A nanobody against a Burkholderia acetyltransferase family protein

The binder covers a patch of the target where an exposed strand near the N-terminus runs beside an alanine-rich helix. The target is an acetyltransferase family protein from Burkholderia, possibly just one domain of it, and the binder is a 120-residue nanobody. Every structure and binding effect described here is computed rather than measured.

Target sequence: MLPHPCLAECDGRVAGYAYATPYRPRSAYRHTIEDSIYIDDAQRGRGIGSALLAALIARCEAGPWRQMIAVIADGGTGGSTSLHRAFGFEPAGTLKAVGFKHGRWIDTALLQRTLGDGARTQPASPAPAASR

Starting binder: QVQLQESGGGSVQAGGSLRLSCVASGSISNLLSIDWYRQAPGKQRELVAGIFDNGIKIYGDFVKGRFTISRDNAKNTVYLQMDSLKPEDTAVYYCAAIDLESRNRLPQYWGHGTQVTVSS

Computed backbone of the complex, before any changes:
């Protein structure tokens, strides 16, 4: 079950939005999610991204997920990359020249962090609450 | 060390309102946010609302404008005003806090919870 989206409100107005989606639909990837964060351009630089990412990570840590992926179209040098690195994401790669906007080709940065135990333990079975 | 104490839970009929309070005490100057979570029996705990040190408010989308989080800094108290309550809002509501220096941004401090019961 994916976490519900989070909405950020600043000065009584919706200023941004965050959610998580499956990394891939196949069952092998069921413990990996990808975050998405949108911030209204007029509201950038006010800490909204930090609030949204903090809330999303805290919620995802309560779930069964073990990895979170960020796919960032700023090529690894913009504010979204810096935000994610401040929250413990580490670079996992760069896809060069995969986007095109504003008259230029852009790179996509891939960042990744662990959730919960990460790969240190096997995932818990979703069986009924029988415990040892 | 931070202590969180919830109050204001109770029973109400659908369509009613409740106001939850969370009083924070102890070493509260380094808190990044104070949040409300809820957990119904057999369900996972879920974020309801949060209020950050810079005044930004976060809501789960299921709230749909029915709940409002606010803060009174003079009383170190965070409120959750819950309007238009539905039976599916029945849960234990927990106050939680995230430390500004937390590396993983997980809530580090939890209250004991307050029961909210909404009857049809």
């Amino acid at each position: 079950m994916l976490p519900h989206p989070c909405l950020a409100e600043c000065d009584g107005r919706v200023a941004g939005y965050a959610y998580a989606t499956p990394y891939r639909p196949r069952s092998a990837y069921r413990h990996t999610i990808e975050d998405s964060i949108y911030i209204d351009d007029a509201q950038r630089g006010r800490g909204i991204g930090s609030a949204l990412l903090a809330a999303l990570i805290a919620r995802c840590e309560a779930g069964p997920w073990r990895q979170m992926i960020a796919v960032i179209a700023d090529g690894g040098t913009g504010g979204s990359t810096s935000l994610h690195r401040a929250f413990g994401f580490e670079p996992a790669g760069t896809l060069k020249a995969v986007g095109f906007k504003h008259g230029r080709w852009i790179d996509t940065a891939l960042l990744q962090r662990t959730l919960g135990d990460g790969a240190r333990t096997q995932p818990a079975s979703p069986a009924p609450a029988a415990s040892r | 060390q931070v202590q969180l104490q919830e109050s204001g839970g109770g029973s109400v009929q659908a369509g009613g309102s409740l106001r939850l309070s969370c009083v924070a005490s102890g070493s509260i100057s380094n808190l990044l946010s104070i949040d409300w979570y809820r957990q119904a029996p057999g369900k996972q705990r879920e974020l309801v609302a949060g209020i950050f040190d810079n005044g930004i408010k976060i809501y789960g989308d299921f709230v749909k404008g029915r709940f409002t989080i606010s803060r009174d800094n003079a009383k170190n108290t965070v409120y959750l005003q819950m309007d238009s309550l539905k039976p599916e809002d029945t849960a234990v509501y927990y106050c939680a806090a995230i430390d500004l220096e937390s590396r993983n941004r997980l809530p580090q401090y939890w209250g004991h919870g307050t029961q909210v019961t909404v009857s049809s």

Residues are numbered sequentially along each chain, without an antibody scheme. At the start, the binder's CDR2 pairs with the target strand at L7 and E9 and rests against the helix around A51. The framework meets target H4, P5 and R59, while CDR3 reaches target A58, E61 and F87. Each mutant is made from, and compared with, the baseline, meaning the best design so far.

The first mutant is D53->N, at a CDR2 aspartate with no steady target contact. Under this change, the predicted interface becomes neither stronger nor weaker. The asparagine makes no lasting contact either, so the charge here seems to matter little. The baseline stays.

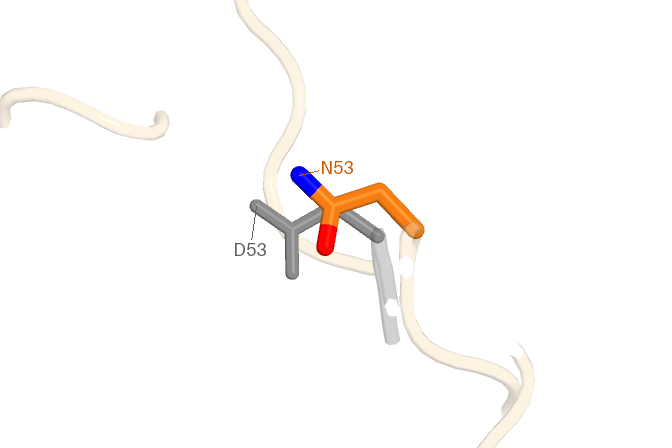
D53->N, with no target residue close enough to draw; in the close-ups, old side chains are gray, new ones orange and target residues blue. Dashes in these pictures mark polar contacts in a single prediction; a bond that most other predictions lack is treated as absent in the text.

N54->L replaces a CDR2 asparagine that hydrogen bonds to the backbone of target R46. This variant loses predicted affinity, and the model cannot place it reliably. Leucine has no polar side-chain group to offer that backbone, which may explain the loss. N54 is kept.

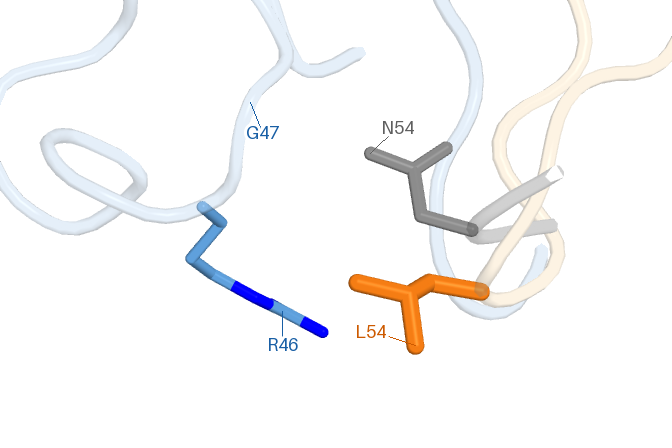
N54->L beside target R46 and G47.

K57->G alters a CDR2 residue whose backbone hydrogen bonds to that of target E9. Predicted affinity following the change turns out lower, with no dependable pose. Glycine could make the same bond, but it may loosen the strand, and it removes a positive charge near the target's glutamate. The change is dropped.

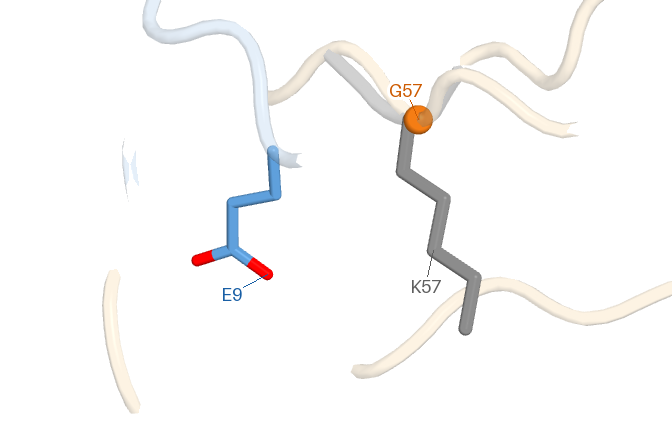
K57->G next to target E9.

I56->Y + I58->E changes two CDR2 isoleucines. I56 lies against target G47, I48 and A51, and I58 sits between strand and helix, touching target C6, A8, A51, L52 and A55. The call for this pair is that predicted binding is down. The pose is uncertain. A glutamate among nonpolar residues is probably costly, and tyrosine may crowd its site, but the effects cannot be separated. Neither is kept.

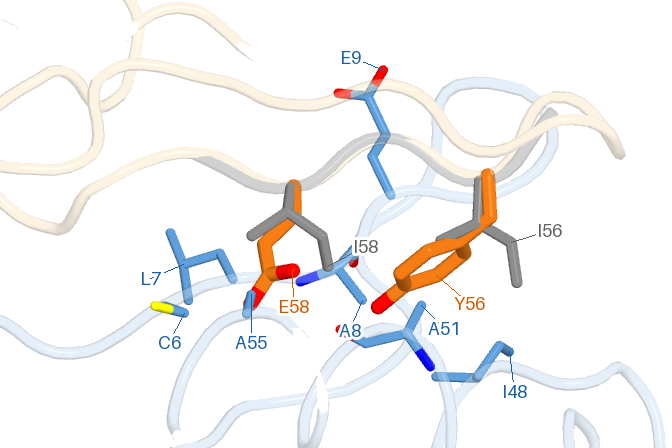
I56->Y + I58->E laid onto the baseline's pose, with target C6, L7, A8, E9, I48, A51 and A55.

I56->V + L100->R shortens the isoleucine that meets target G47, I48 and A51, and replaces a CDR3 leucine with no steady contact. The variant is predicted to bind the target better. V56 touches only target I48, and R100 has no regular partner in this model. Binder L106 picks up target A58, while binder F52 and I58 lose target A54 and A55, respectively. These contacts do not explain the gain or assign it to either change. Both enter the baseline.

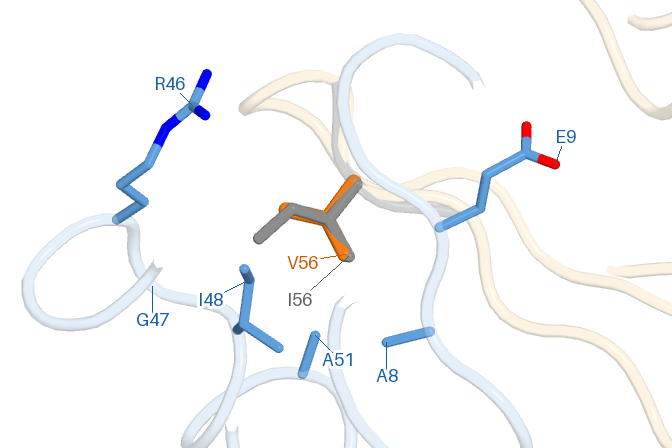
I56->V among target A8, E9, R46, G47, I48 and A51.

N104->S changes a CDR3 asparagine that has no consistent contact with the target. The variant is expected to keep the affinity of the baseline. Serine only grazes target I57, so exchanging these small polar residues appears to do little. N104 stays.

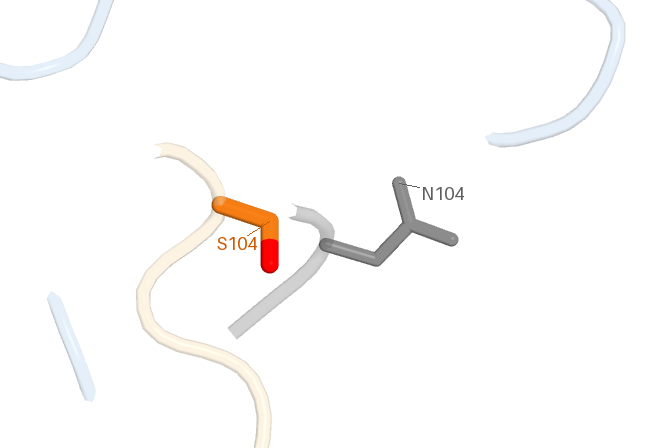
N104->S, with no target residue near enough to draw.

F52->V removes a CDR2 ring that rests on target A51. Under this change, the modelled interface becomes weaker. Valine still reaches A51, but probably covers less of the helix than the broad phenylalanine does. The baseline keeps F52.

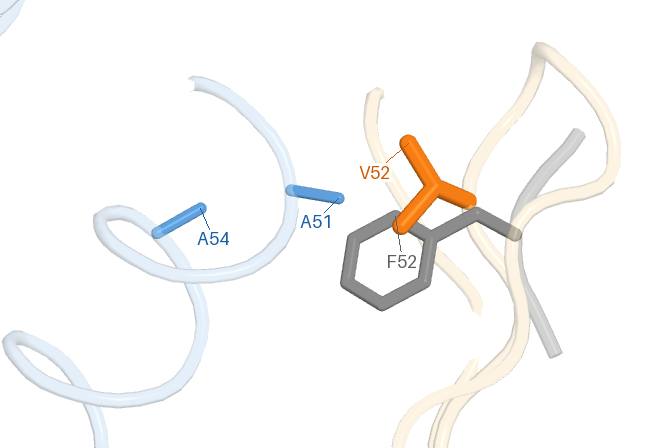
F52->V opposite target A51 and A54.

F52->V + Y59->R repeats that change over target A51 and also replaces a CDR2 tyrosine, which bonds backbone to backbone with target L7 and leans on target E9. This variant keeps its predicted affinity. V52 only brushes target R46, G47 and A51, and binder L47 gains a contact with target C6. R59 in the binder retains the backbone bond and adds a salt bridge to E9. Since F52->V alone is a predicted loss, the arginine appears to compensate, plausibly through that charge pair. The baseline is unchanged.

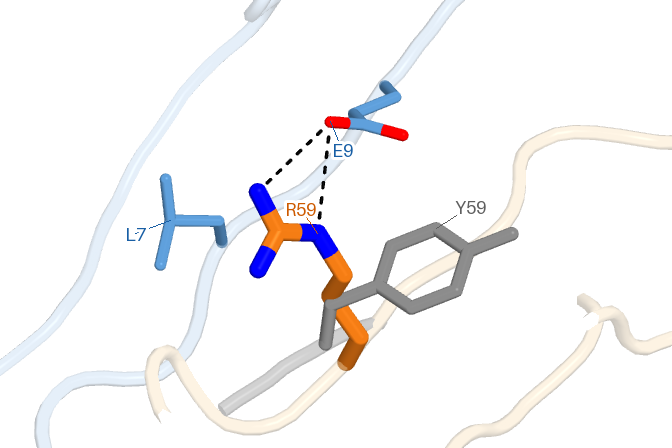
Y59->R with target L7 and E9.

I98->L + E101->L changes two CDR3 residues, neither in steady contact with the target. Computed affinity following the pair turns out higher. L98 lightly touches target A54, and L101 finds no partner. So little new contact hardly accounts for the gain, which could instead reflect the loop's shape or its loss of a negative charge. Both leucines join the baseline.

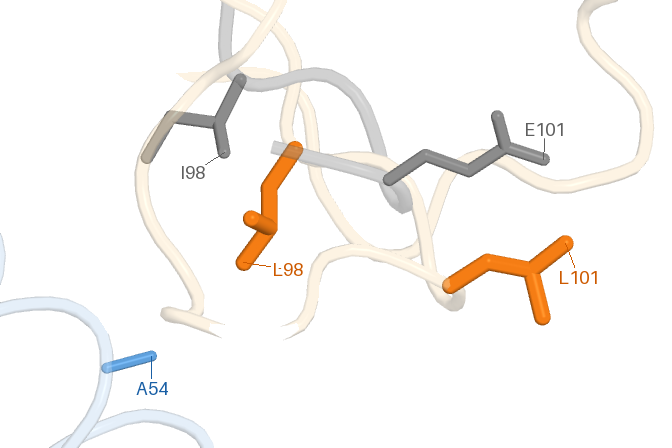
I98->L + E101->L, with target A54.

N54->G + I58->Y replaces the asparagine bonded to the backbone of target R46 and the isoleucine nestled against target C6, A8, A51 and L52. Here the prediction is that binding is sharply down. No reliable pose emerges. Glycine gives up the side-chain hydrogen bond, and tyrosine may be too large for the space between strand and helix. Either could contribute, and both are discarded.

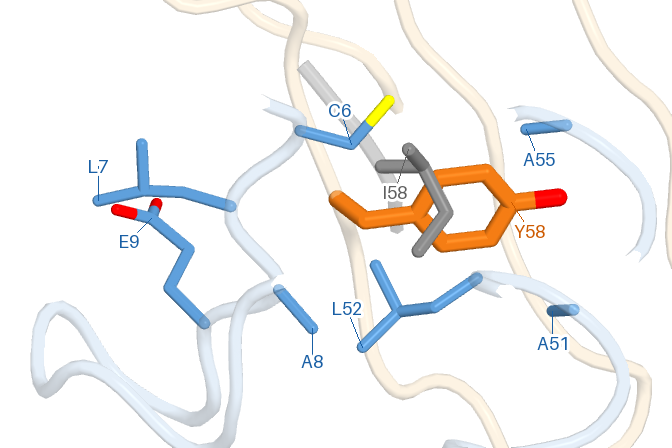
I58->Y among target C6, L7, A8, E9, A51, L52 and A55.

K57->F returns to the lysine whose backbone pairs with target E9. The variant binds the target worse in the model. The backbone bond survives and the ring lies against E9, so the loss is not a matter of missing contacts. As with glycine, a positive charge near the glutamate is gone, a possible cause even though the lysine shows no salt bridge. K57 remains.

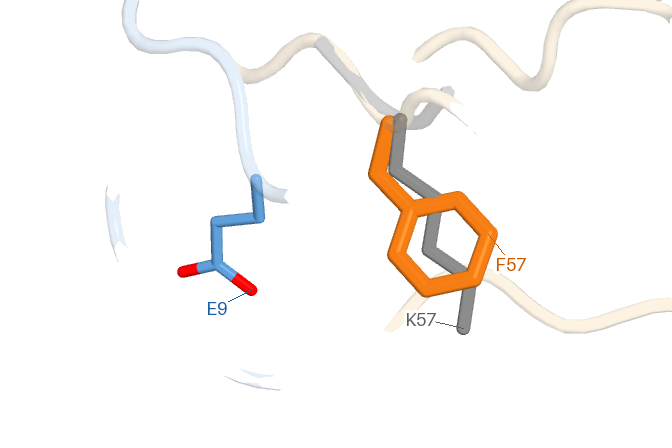
K57->F beside target E9.

I58->M + L98->A changes the isoleucine against target C6, A8, A51 and L52, along with the leucine that skims target A54. The variant is expected to lose much of its affinity, and its placement is uncertain. Methionine is nonpolar but longer and more flexible, so it may fit the site poorly, while alanine may leave CDR3 less supported. Neither is tested alone or carried forward.

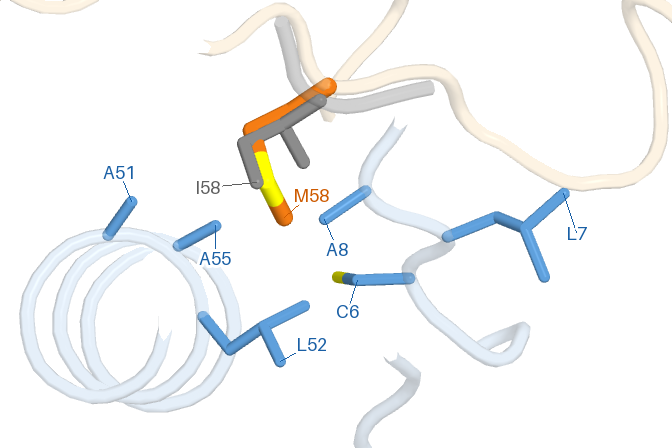
I58->M with target C6, L7, A8, A51, L52 and A55.

I58->V + Y59->D trims the same isoleucine and replaces the tyrosine that pairs with target L7 and touches target E9. Under these changes, the predicted interface becomes far weaker, and the model finds no trustworthy pose. Valine may underfill the site. Aspartate would put a negative charge beside E9, where arginine seems to help, so repulsion is also plausible. The baseline stands.

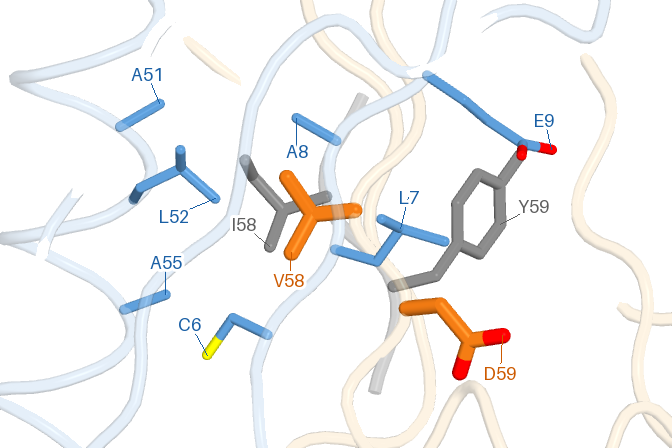
I58->V + Y59->D with target C6, L7, A8, E9, A51, L52 and A55.

V56->F + L106->I alters the CDR2 valine touching target I48 and a CDR3 leucine touching target A58 and E61. This variant loses a great deal of predicted affinity and has no well-defined pose. Both mutants with an aromatic ring at binder position 56 fare poorly, which suggests limited room, although each carries a second change. The pair is dropped.

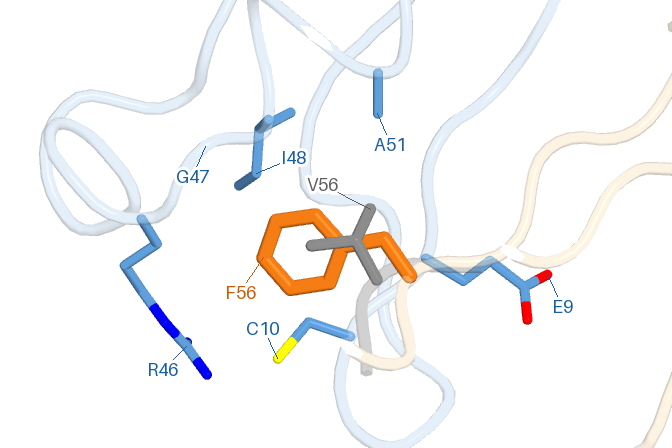
V56->F among target E9, C10, R46, G47, I48 and A51.

K57->Y puts tyrosine at the position that pairs its backbone with target E9. Predicted affinity following the change turns out much lower, and the binder cannot be placed with confidence. Glycine, phenylalanine and tyrosine all fall short of lysine, consistent with a preference for a positive side chain. Why tyrosine costs more than phenylalanine is unclear. Lysine stays.

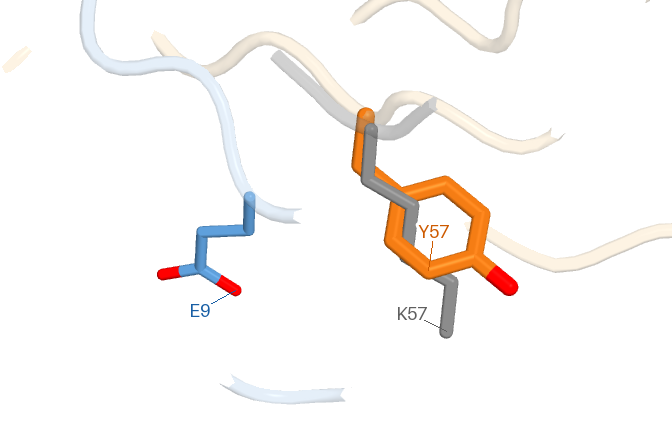
K57->Y next to target E9.

P107->V replaces a CDR3 proline in marginal contact with target A58. The computed call is that binding is strongly up. Valine itself has no steady contact, but the pose shifts. In the framework, binder Y37 now meets target R59, Q44 meets target M1, and E46 hydrogen bonds to target H4. Binder N54 loses its bond to target R46, binder I58 leaves target A51, and binder R105 leaves target F87. Removing proline's backbone constraint probably lets CDR3 rearrange and the whole binder settle differently. This mutant becomes the baseline.

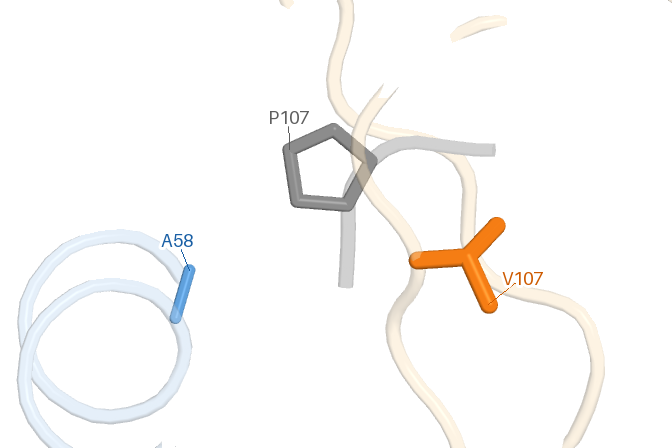
P107->V near target A58.

V56->P + R100->Q changes the valine now resting on target I48 and A51, and the arginine that now hydrogen bonds to the backbone of target A86 and lies against target F87. The variant is predicted to bind about as well. P56 keeps both contacts and adds target G47, and Q100 preserves both of the arginine's. Binder R103 gains a backbone bond with target G88, and binder L106 reaches F87. A compact residue at 56 and a long hydrogen-bond donor at 100 seem sufficient. The baseline does not change.

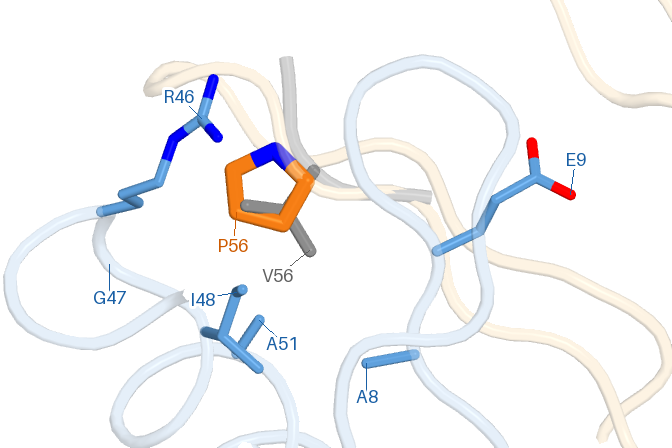
V56->P with target A8, E9, R46, G47, I48 and A51.

F52->L + L106->T replaces the ring on target A51 and the leucine now lying against target A54 and I57. The variant is expected to lose affinity by a wide margin. Binder L52 touches target G47, I48 and A51, but T106 scarcely reaches I57. The pose moves, and binder Y37, Q44 and E46 lose their contacts with target R59, M1 and H4. New ones, from binder L32, Y37 and Q44 to target S50, A58 and R59, apparently do not compensate. Poorer nonpolar cover of the helix is a likely cause, through either change or both. Neither is kept.

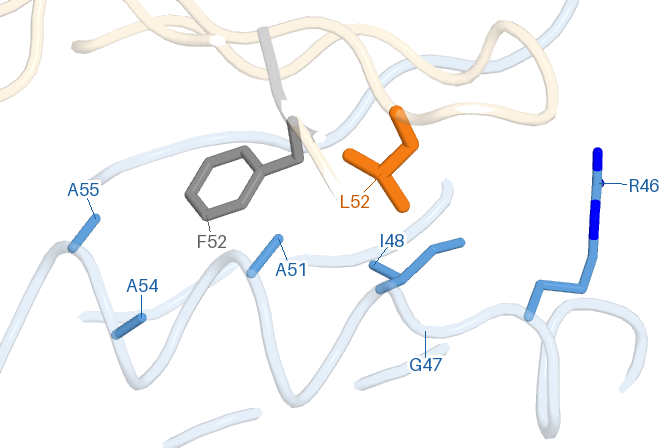
F52->L with target R46, G47, I48, A51, A54 and A55.

The best design overall carries I56->V + I98->L + L100->R + E101->L + P107->V. Its modelled interface is confident, and it is predicted to bind far better than the starting binder.

Final binder: QVQLQESGGGSVQAGGSLRLSCVASGSISNLLSIDWYRQAPGKQRELVAGIFDNGVKIYGDFVKGRFTISRDNAKNTVYLQMDSLKPEDTAVYYCAALDRLSRNRLVQYWGHGTQVTVSS

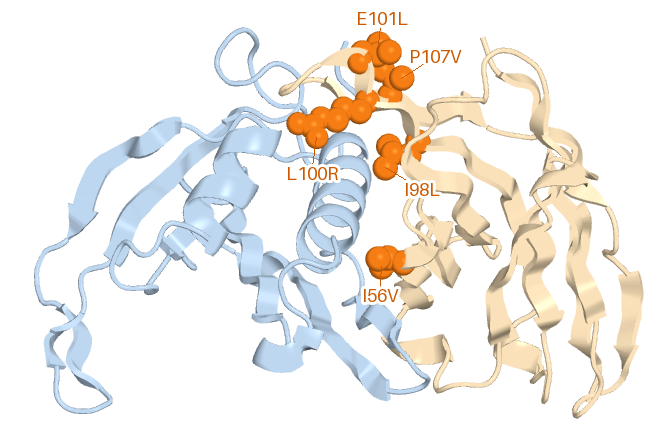
The final complex, with the target pale blue, the binder pale orange and the side chains that differ from the start as orange spheres.

Along the target strand, the predictions favor backbone pairing from binder K57, Y59 and D61 to target E9, L7 and P5. Near E9 they favor lysine at binder position 57 and tyrosine or arginine at 59. Glycine and aromatic rings at 57 are disfavored, and an acid at 59 is suspect. Between the two, binder I58 is best left alone, since every mutant replacing it does worse, though always with a second change.

Over the helix, the predictions favor fitted nonpolar side chains on the binder: phenylalanine at 52, a compact residue such as valine or proline at 56, and leucines at 98 and 106. Shrinking 52 or putting an aromatic ring at 56 goes with weaker predicted binding. Asparagine is the safer choice at 54, although its hydrogen bond is absent from the final pose.

In CDR3, the predictions favor valine over proline at 107, the clearest gain from a single change. In the resulting pose, binder R100, for which glutamine appears to serve too, and R103 hydrogen bond to the backbone of target A86 and R85. R103 also forms a salt bridge with target E90, and binder N104 bonds to target R113. Framework residues Y37, Q44, E46, L47 and F62, none of them varied here, complete the interface against the target's N-terminus and R59.